# Redesigning a nanobody against a Streptomyces phosphopantetheinyl transferase

The target is the Streptomyces 4'-phosphopantetheinyl transferase Sfp, an enzyme of the kind that activates carrier proteins. The binding site spans helices, strands and loops, with both charged and hydrophobic side chains.

Target sequence: MSAAAVVGGDPVTGTADVWLLPEHAIDAFAAECGGEGLLSEDERTRMARLLRPADRKRFLARRMLCRFALSARTGRPLGEWRFTIAPHGRPEPEPGTDGLRFSLADTRGLVVCAVTAGRACGIDVEQTSVSAESAHHISRFFASEELLELSALDPDALVARVGELWVLKEAYLKAQGTGLHRSLAGFSFAPRGPTGAGRITVRDSVRPGAWTFELFRPGPDHLVALAVEGDDRAAVRQTWLTGSGKPTDPRRGDGP

Starting nanobody: DVQLVESGGGLVQPGGSLRLSCAASGRTFSLRIMGWFRQAPGKEREFVVAISVLGSTDDAVSLEGRFTISRDNAKNTVYLQINSLRPEDTAVYYCASSPSRSLDGSALLDDYDYWGQGTLVTVSS

Backbone model:
Amino acid sequence: MSAAAVVGGDPVTGTADVWLLPEHAIDAFAAECGGEGLLSEDERTRMARLLRPADRKRFLARRMLCRFALSARTGRPLGEWRFTIAPHGRPEPEPGTDGLRFSLADTRGLVVCAVTAGRACGIDVEQTSVSAESAHHISRFFASEELLELSALDPDALVARVGELWVLKEAYLKAQGTGLHRSLAGFSFAPRGPTGAGRITVRDSVRPGAWTFELFRPGPDHLVALAVEGDDRAAVRQTWLTGSGKPTDPRRGDGP
Amino acid sequence: DVQLVESGGGLVQPGGSLRLSCAASGRTFSLRIMGWFRQAPGKEREFVVAISVLGSTDDAVSLEGRFTISRDNAKNTVYLQINSLRPEDTAVYYCASSPSRSLDGSALLDDYDYWGQGTLVTVSS
């Protein structure tokens, strides 16, 4: 099976491709992509420094997934992508990536990758199980407006909302691409109504700009946030990778 | 300035249990991944377990769940519970802190920018 059979996506610049790789599918997915053979010399050197097989597996999964996701968007072969390596081991696209942006995140059970064209993006994923103690701890670092919203919620709703705010804030910070931590109190997400319907918006007077957000649950154990630069809501195209990685047609990117 | 301080090491018998503590400051604890590493005599430092701000954990597969991390956010303290101790668990155990808020990539030594002095655990043979 070849990832070259996966061909570019929707020509509309408002589409964000989100790829979901369950942890149990990593070995098969990496083998189908070509495994370690696709890694650059720098990536191989970095992987060789990892002491545990599980860490090497996760490293390989992230490096194959971003290549796969970029190739699915463009039709470019998996082996042609070049990256610079950030100090913490994260790949960053080299100049000339055809205007593509991507963001990676993983947590126990799931690896995710988002790809956009011409718009900065950030994605984050977290498990939905959060203790009340952890929720109260991290909420102290949120903006005053968010604390006001939280103060009106009963305990279970508060815990759930803190999880949402956390993953939204992390996705937003990733999308800004600075590599620096900002205070989580320095920007605020608007309160959600009882149904959770409506557009997710952020107020950020320090770094003003237009952003759109999506918040979704790809399964019962995970919560995902996506931030995309711009005024127009991104059409999100979610695709689960089963480990086979075989779309029925290279040009479609969807299942049959 | 005290950054991370481990305590609770000592001599234990095989099959025993031990609880290590790591006292941190707000700067080394708040909104940060906390982790435990160990270094056996003559070996490289290796990852044991980490815990996110939200309480999600990531542990070394080879440890088979014998090592449990927890954090007490009110006290800026992280704990390592070690059960069913074996002689091969003899090592200096290090507490570490990473600026990352998620477990993405948390097993790399280079991701941790604060380290404690270590506490020695000796399991008699």

All structures and binding effects here are computed estimates that only experiments could confirm. Numbering runs sequentially along each chain, with no antibody scheme. Each round changes the nanobody and compares it with the reference, the best design so far.

## Round 1: P99F

What happens when CDR3's P99, which grazes target H181, becomes phenylalanine?

The change is predicted to diminish binding and is dropped. F99 packs on target L180, but binder N73 loses its hold on target E133, a distant cost that may outweigh the gain.

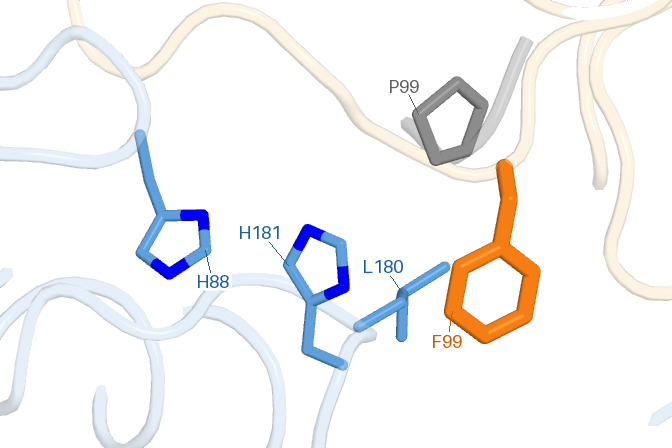
P99F near target H88, L180 and H181, with the old side chain gray, the new one orange and target residues blue. Throughout, dashed lines are the polar contacts of just the one model drawn; the description keeps to bonds found in a majority of the models.

## Round 2: L31P + D58R + R101M

Binder L31 packs on target I138, F141, W166 and L184, while D58 and R101 pair with target R58 and E170. How does replacing all three fare?

The variant is predicted to bind more weakly and is set aside. P31 no longer reaches target L184, M101 trades a salt bridge for hydrophobic packing, and the new arginine pairs with target D106 but sits near target R58. Any of these could contribute.

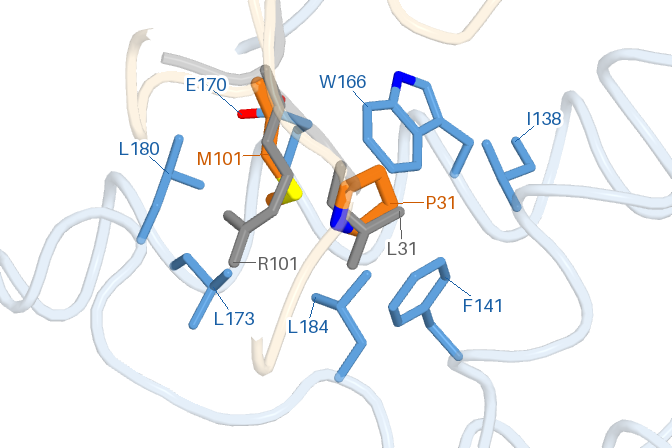
R101M and L31P with target I138, F141, W166, E170, L180 and L184.

## Round 3: V53W + S56Y + G105W

Binder V53 rests on target I138 and W166, S56 brushes target Q127, and G105 has no steady partner. What do aromatics do here?

They are predicted to be strongly deleterious and are discarded. No reliable bound structure emerges; crowding is plausible, though its source is unresolved.

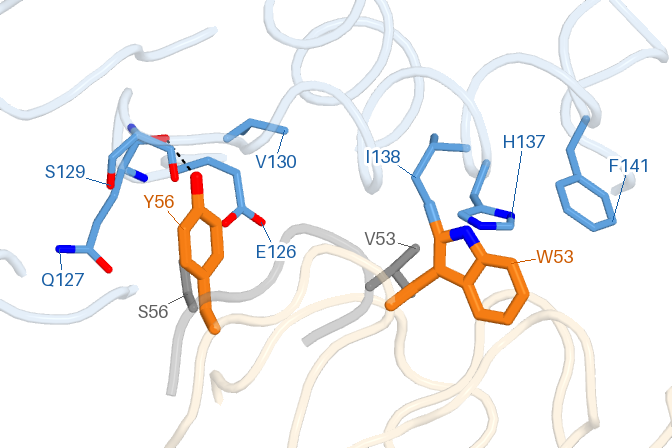
V53W and S56Y near target E126, Q127, H137 and I138.

## Round 4: S56D + D104N + G105D

Binder D104 pairs with target R62 but lies near target D106, while S56 and G105 touch little. Does redistributing negative charge matter?

The set is predicted to be neutral, so the reference stays. N104 hydrogen-bonds to target D106, and D105 pairs with target R46 and R62. D56 approaches the like-charged target E126, perhaps offsetting those gains.

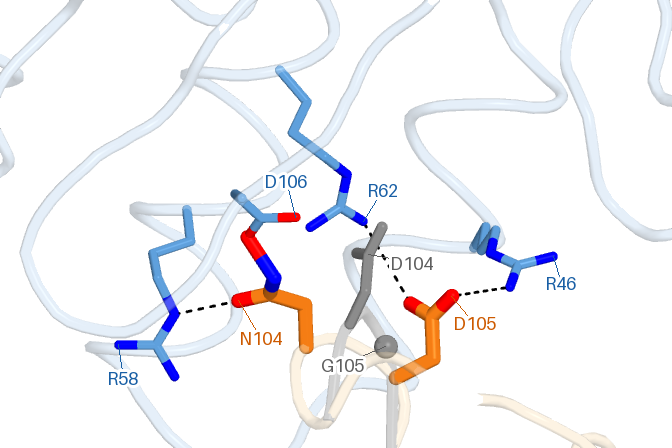
D104N and G105D with target R46, R58, R62 and D106.

## Round 5: S30G + A107G

Binder S30 packs on target F141, and A107 on target D55. What if both become glycine?

Predicted binding is about unchanged, and neither is kept. The nanobody shifts and loses some packing, while G107 gains a backbone hydrogen bond to target D106 that may compensate.

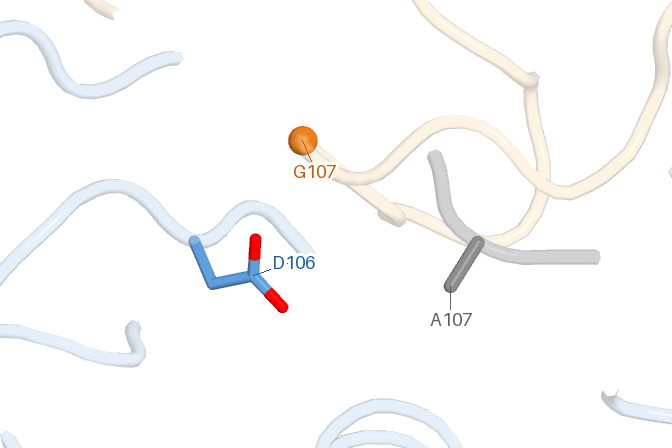
A107G beside target D106.

## Round 6: L31Q + L54F + S100T

Binder L31 and L54 both pack on target I138 and W166, whereas S100 has no steady contact. How are these substitutions received?

They are predicted to diminish binding sharply, leaving no dependable pose, and are dropped. Polar glutamine or bulky phenylalanine could disturb the hydrophobic patch, but their effects are not separated.

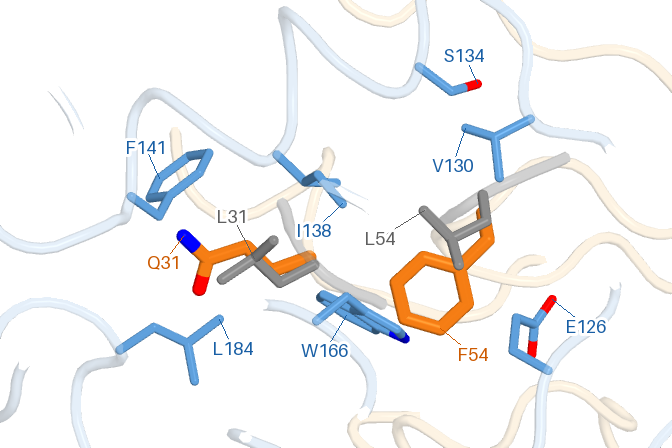
L54F and L31Q on the earlier pose, with target V130, I138, F141, W166 and L184.

## Round 7: P99I

What does isoleucine do in place of P99, with its faint contact to target H181?

It is predicted to boost binding and enters the reference. I99 has no steady partner, but binder T57, D104 and L108 gain contacts with target R108, K174 and R46, respectively. The benefit may be indirect, through loop shape.

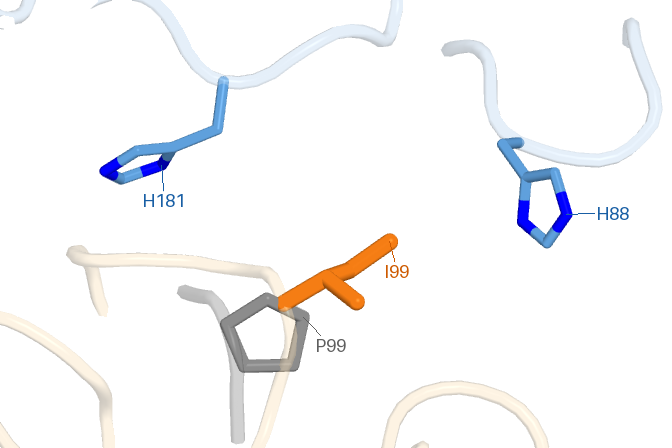
P99I near target H88 and H181.

## Round 8: V53F

Binder V53 packs on target I138 and W166 and makes a backbone hydrogen bond to target S134. How does phenylalanine compare?

The variant is predicted to bind far more weakly and is rejected. No convincing complex forms, suggesting that the ring is too large for this spot.

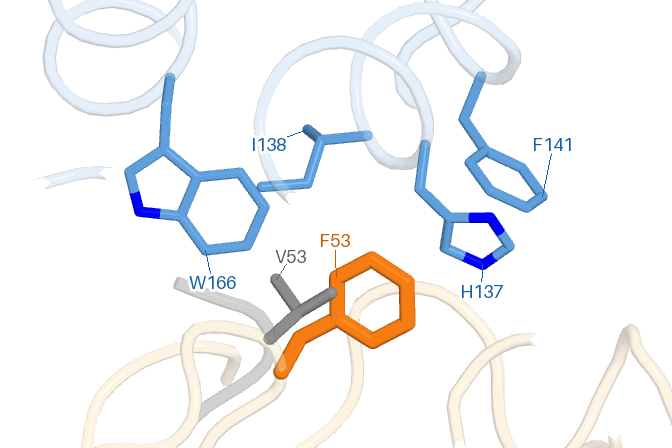
V53F with target H137, I138, F141 and W166.

## Round 9: D104S

Binder D104 now pairs with target K174 and has a backbone hydrogen bond to R62, though it remains near target D106. What does serine do?

It is predicted to be deleterious and is not adopted. S104 only skims target R62 and D106, and binder N73 loses contacts with target E133. Here, serine seems to give up aspartate's bonds without replacing them.

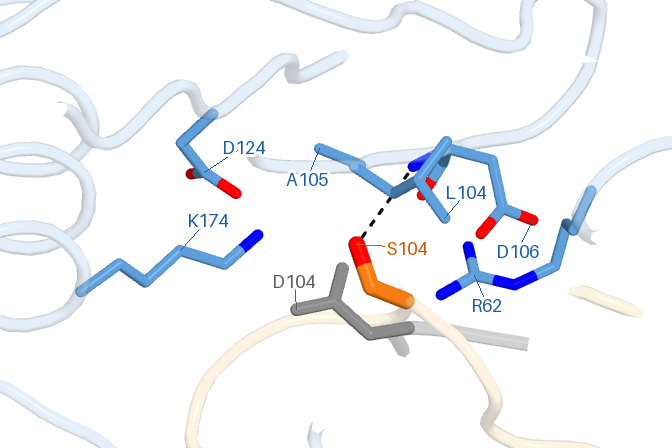
D104S with target R62, D106 and K174.

## Round 10: I99V + G105S

Binder I99 has no steady partner, and G105 makes a backbone hydrogen bond to target D106. What follows from changing both?

The pair is predicted to diminish binding, so the reference stands. V99 packs on target L180 and H181, but position 105 loses its hydrogen bond and binder D104 its salt bridge. The loop may have rearranged unfavorably.

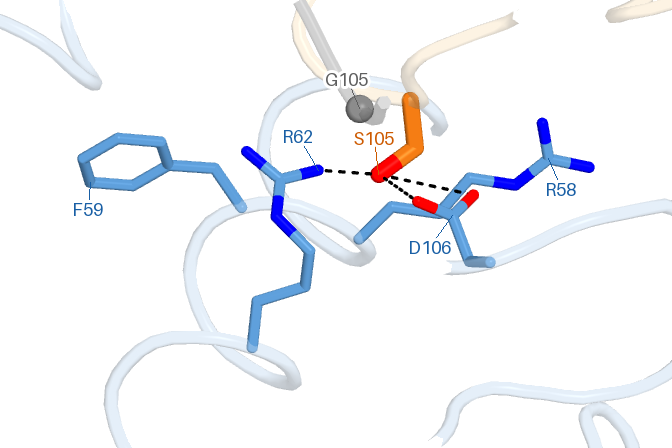
G105S near target R58, R62 and D106.

## Round 11: S56N + D104S + A107L

Binder S56 hydrogen-bonds to target E126, A107 grazes target L50 and D55, and D104 contacts target R62 and K174. How does this combination fare?

It is predicted to bind more tightly, and all three changes carry forward. N56 keeps the E126 bond, L107 lightly touches target L50 and L51, and S104 hydrogen-bonds to the backbone of target D106. Since D104S alone is unfavorable, its effect may depend on its companions, or they may outweigh it.

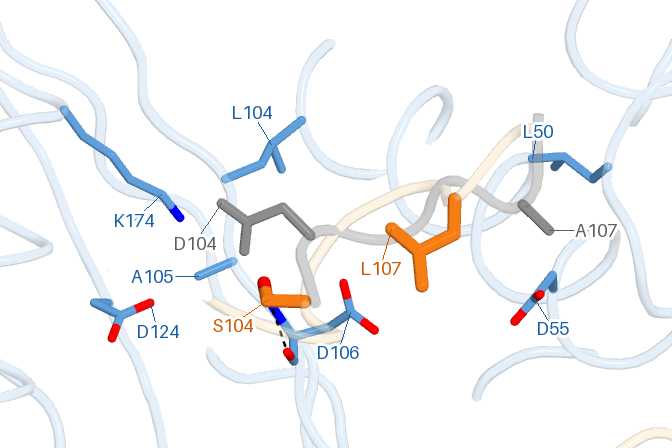
D104S and A107L with target L50, D55, D106 and K174.

## Round 12: L54A + R101I + L108V

Binder L54 packs on target E126, V130, I138 and W166, R101 pairs with target E170, and L108 lies against target R46, R49 and L50. What do shorter side chains do?

The changes are predicted to be severely deleterious and are discarded. No trustworthy pose remains, possibly because packing and a salt bridge are removed together.

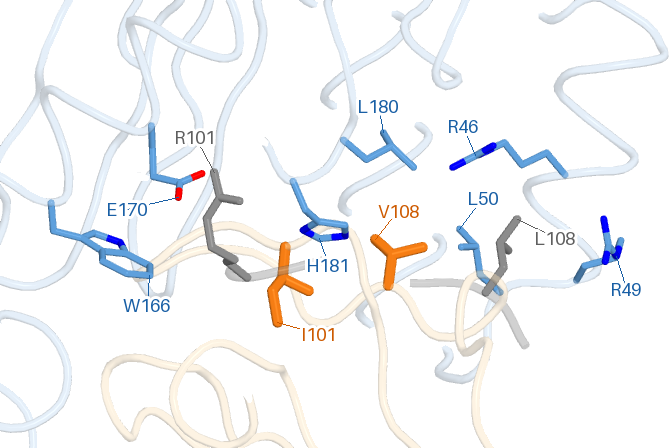
R101I and L108V on the earlier pose, with target R46, R49, L50, W166 and E170.

## Round 13: S30T + L109S + D110G

Binder S30 contacts target H137 and F141, L109 brushes target L51, and D110 pairs with target R49. What is the effect of replacing them?

The set is predicted to diminish binding greatly and is dropped. T30 still packs on target H137 and F141, but S109 and G110 have no steady partners. The lost salt bridge may contribute, as may contacts lost at binder L31, V53 and N73.

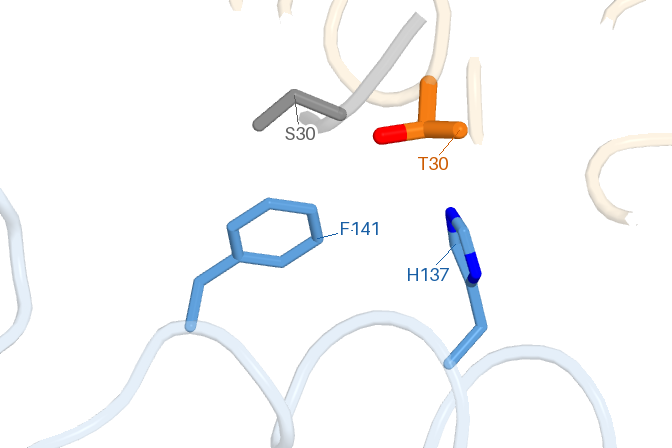
S30T with target H137 and F141.

## Round 14: V53F

In this reference, V53 packs on target H137, I138 and W166 and bonds to S134. How does phenylalanine fare in this setting?

Again it is predicted to bind much more weakly and is rejected. F53 reaches target F141 but loses W166 and S134, while binder S30 and L31 also lose contacts. The ring probably disturbs its neighbors' fit.

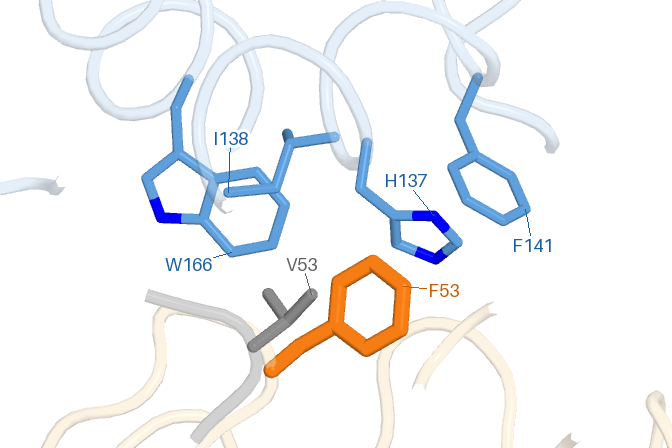
V53F beside target H137, I138, F141 and W166.

## Round 15: N56S + L107A + D111S

Binder N56 bonds to target E126, L107 grazes target L50 and L51, and D111 has no steady contact. What if the first two revert and the third becomes serine?

This is predicted to be strongly deleterious, so the reference holds. The pose shifts, the E126 bond disappears, and binder F37 and F47 leave target L51. That fits N56 and L107 supporting the S104 design, though D111S could also be responsible.

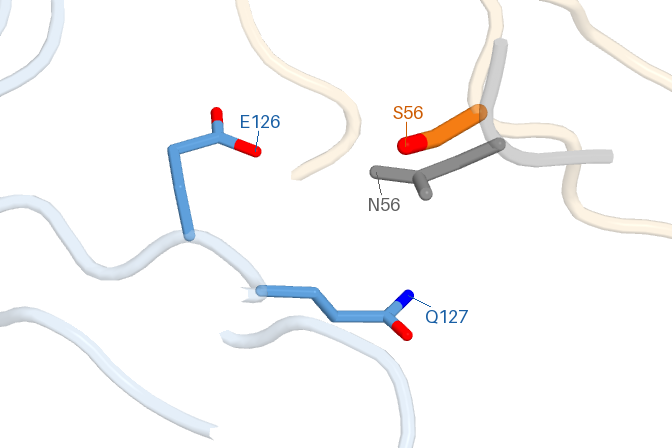
N56S near target E126 and Q127.

## Round 16: V53Y + D58W

Binder V53 sits against target H137, I138 and W166, and D58 now pairs with target R52. What do tyrosine and tryptophan do?

They are predicted to diminish binding steeply and are not kept. No credible pose emerges. A ring at 53 is again a suspect, alongside the removal of D58's charge.

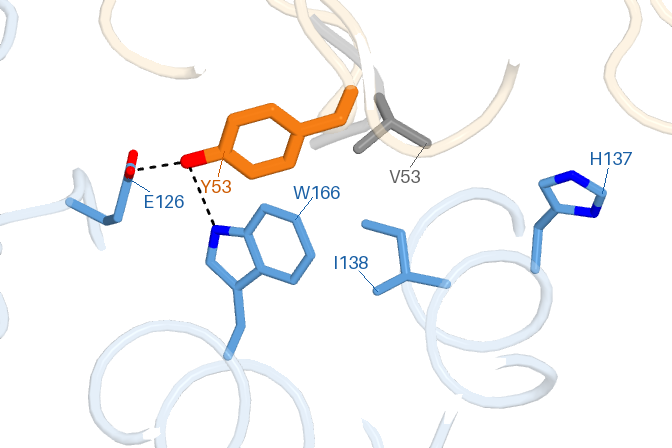
V53Y with target E126, H137, I138 and W166.

## Round 17: I99F + S106A

Binder I99 now packs on target L180, while S106 touches target L50 and makes a backbone hydrogen bond to R46. How does changing both turn out?

The pair is predicted to be beneficial and is kept. Neither new residue makes much contact, but binder L54, S104 and L107 gain interactions with target S134, D106 and L50, respectively, as some packing elsewhere is lost. The contacts leave the gain largely unexplained. Given round 1, F99's effect may depend on context, or S106A may supply the benefit.

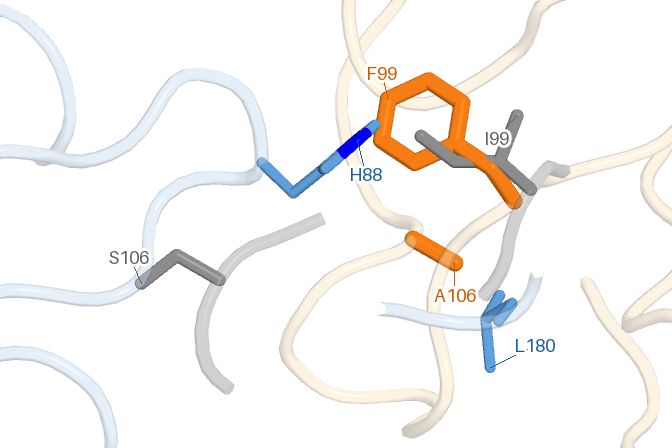
S106A and I99F, with target H88 and L180 drawn.

## The resulting design

The best design overall carries S56N + P99F + D104S + S106A + A107L. It is predicted to bind far more tightly than the start, with a confidently modelled interface.

Final nanobody: DVQLVESGGGLVQPGGSLRLSCAASGRTFSLRIMGWFRQAPGKEREFVVAISVLGNTDDAVSLEGRFTISRDNAKNTVYLQINSLRPEDTAVYYCASSFSRSLSGALLLDDYDYWGQGTLVTVSS

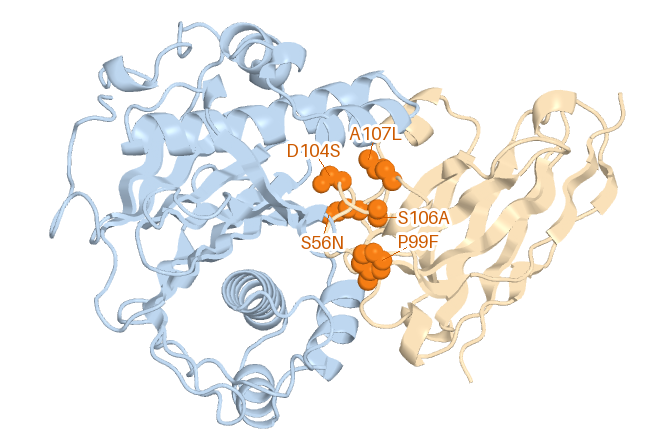
The final complex, target pale blue and binder pale orange, with side chains that differ from the start as orange spheres.

## What does this target want from a binder?

The predictions favor aliphatic side chains at binder 31, 53 and 54, covering target V130, I138, F141, W166 and L184. Leucines at binder 107 and 108 cover target L50 and its surroundings.

Around this packing, the favored design has matched charges: binder R101 meets target E170, and binder D58, D59, D110 and D111 meet target R52, R108, R49 and R46, respectively. Binder S30, N73 and S104 add hydrogen bonds to target H137, E133 and D106. Many of these roles are inferred from structures and combined changes.

The clearest thing to avoid is an aromatic at binder 53. The predictions also disfavor combinations that strip hydrophobic packing or salt bridges. Positions 99 and 104 are best judged together with the rest of CDR3, since the same residue appears in both weaker and tighter predicted binders.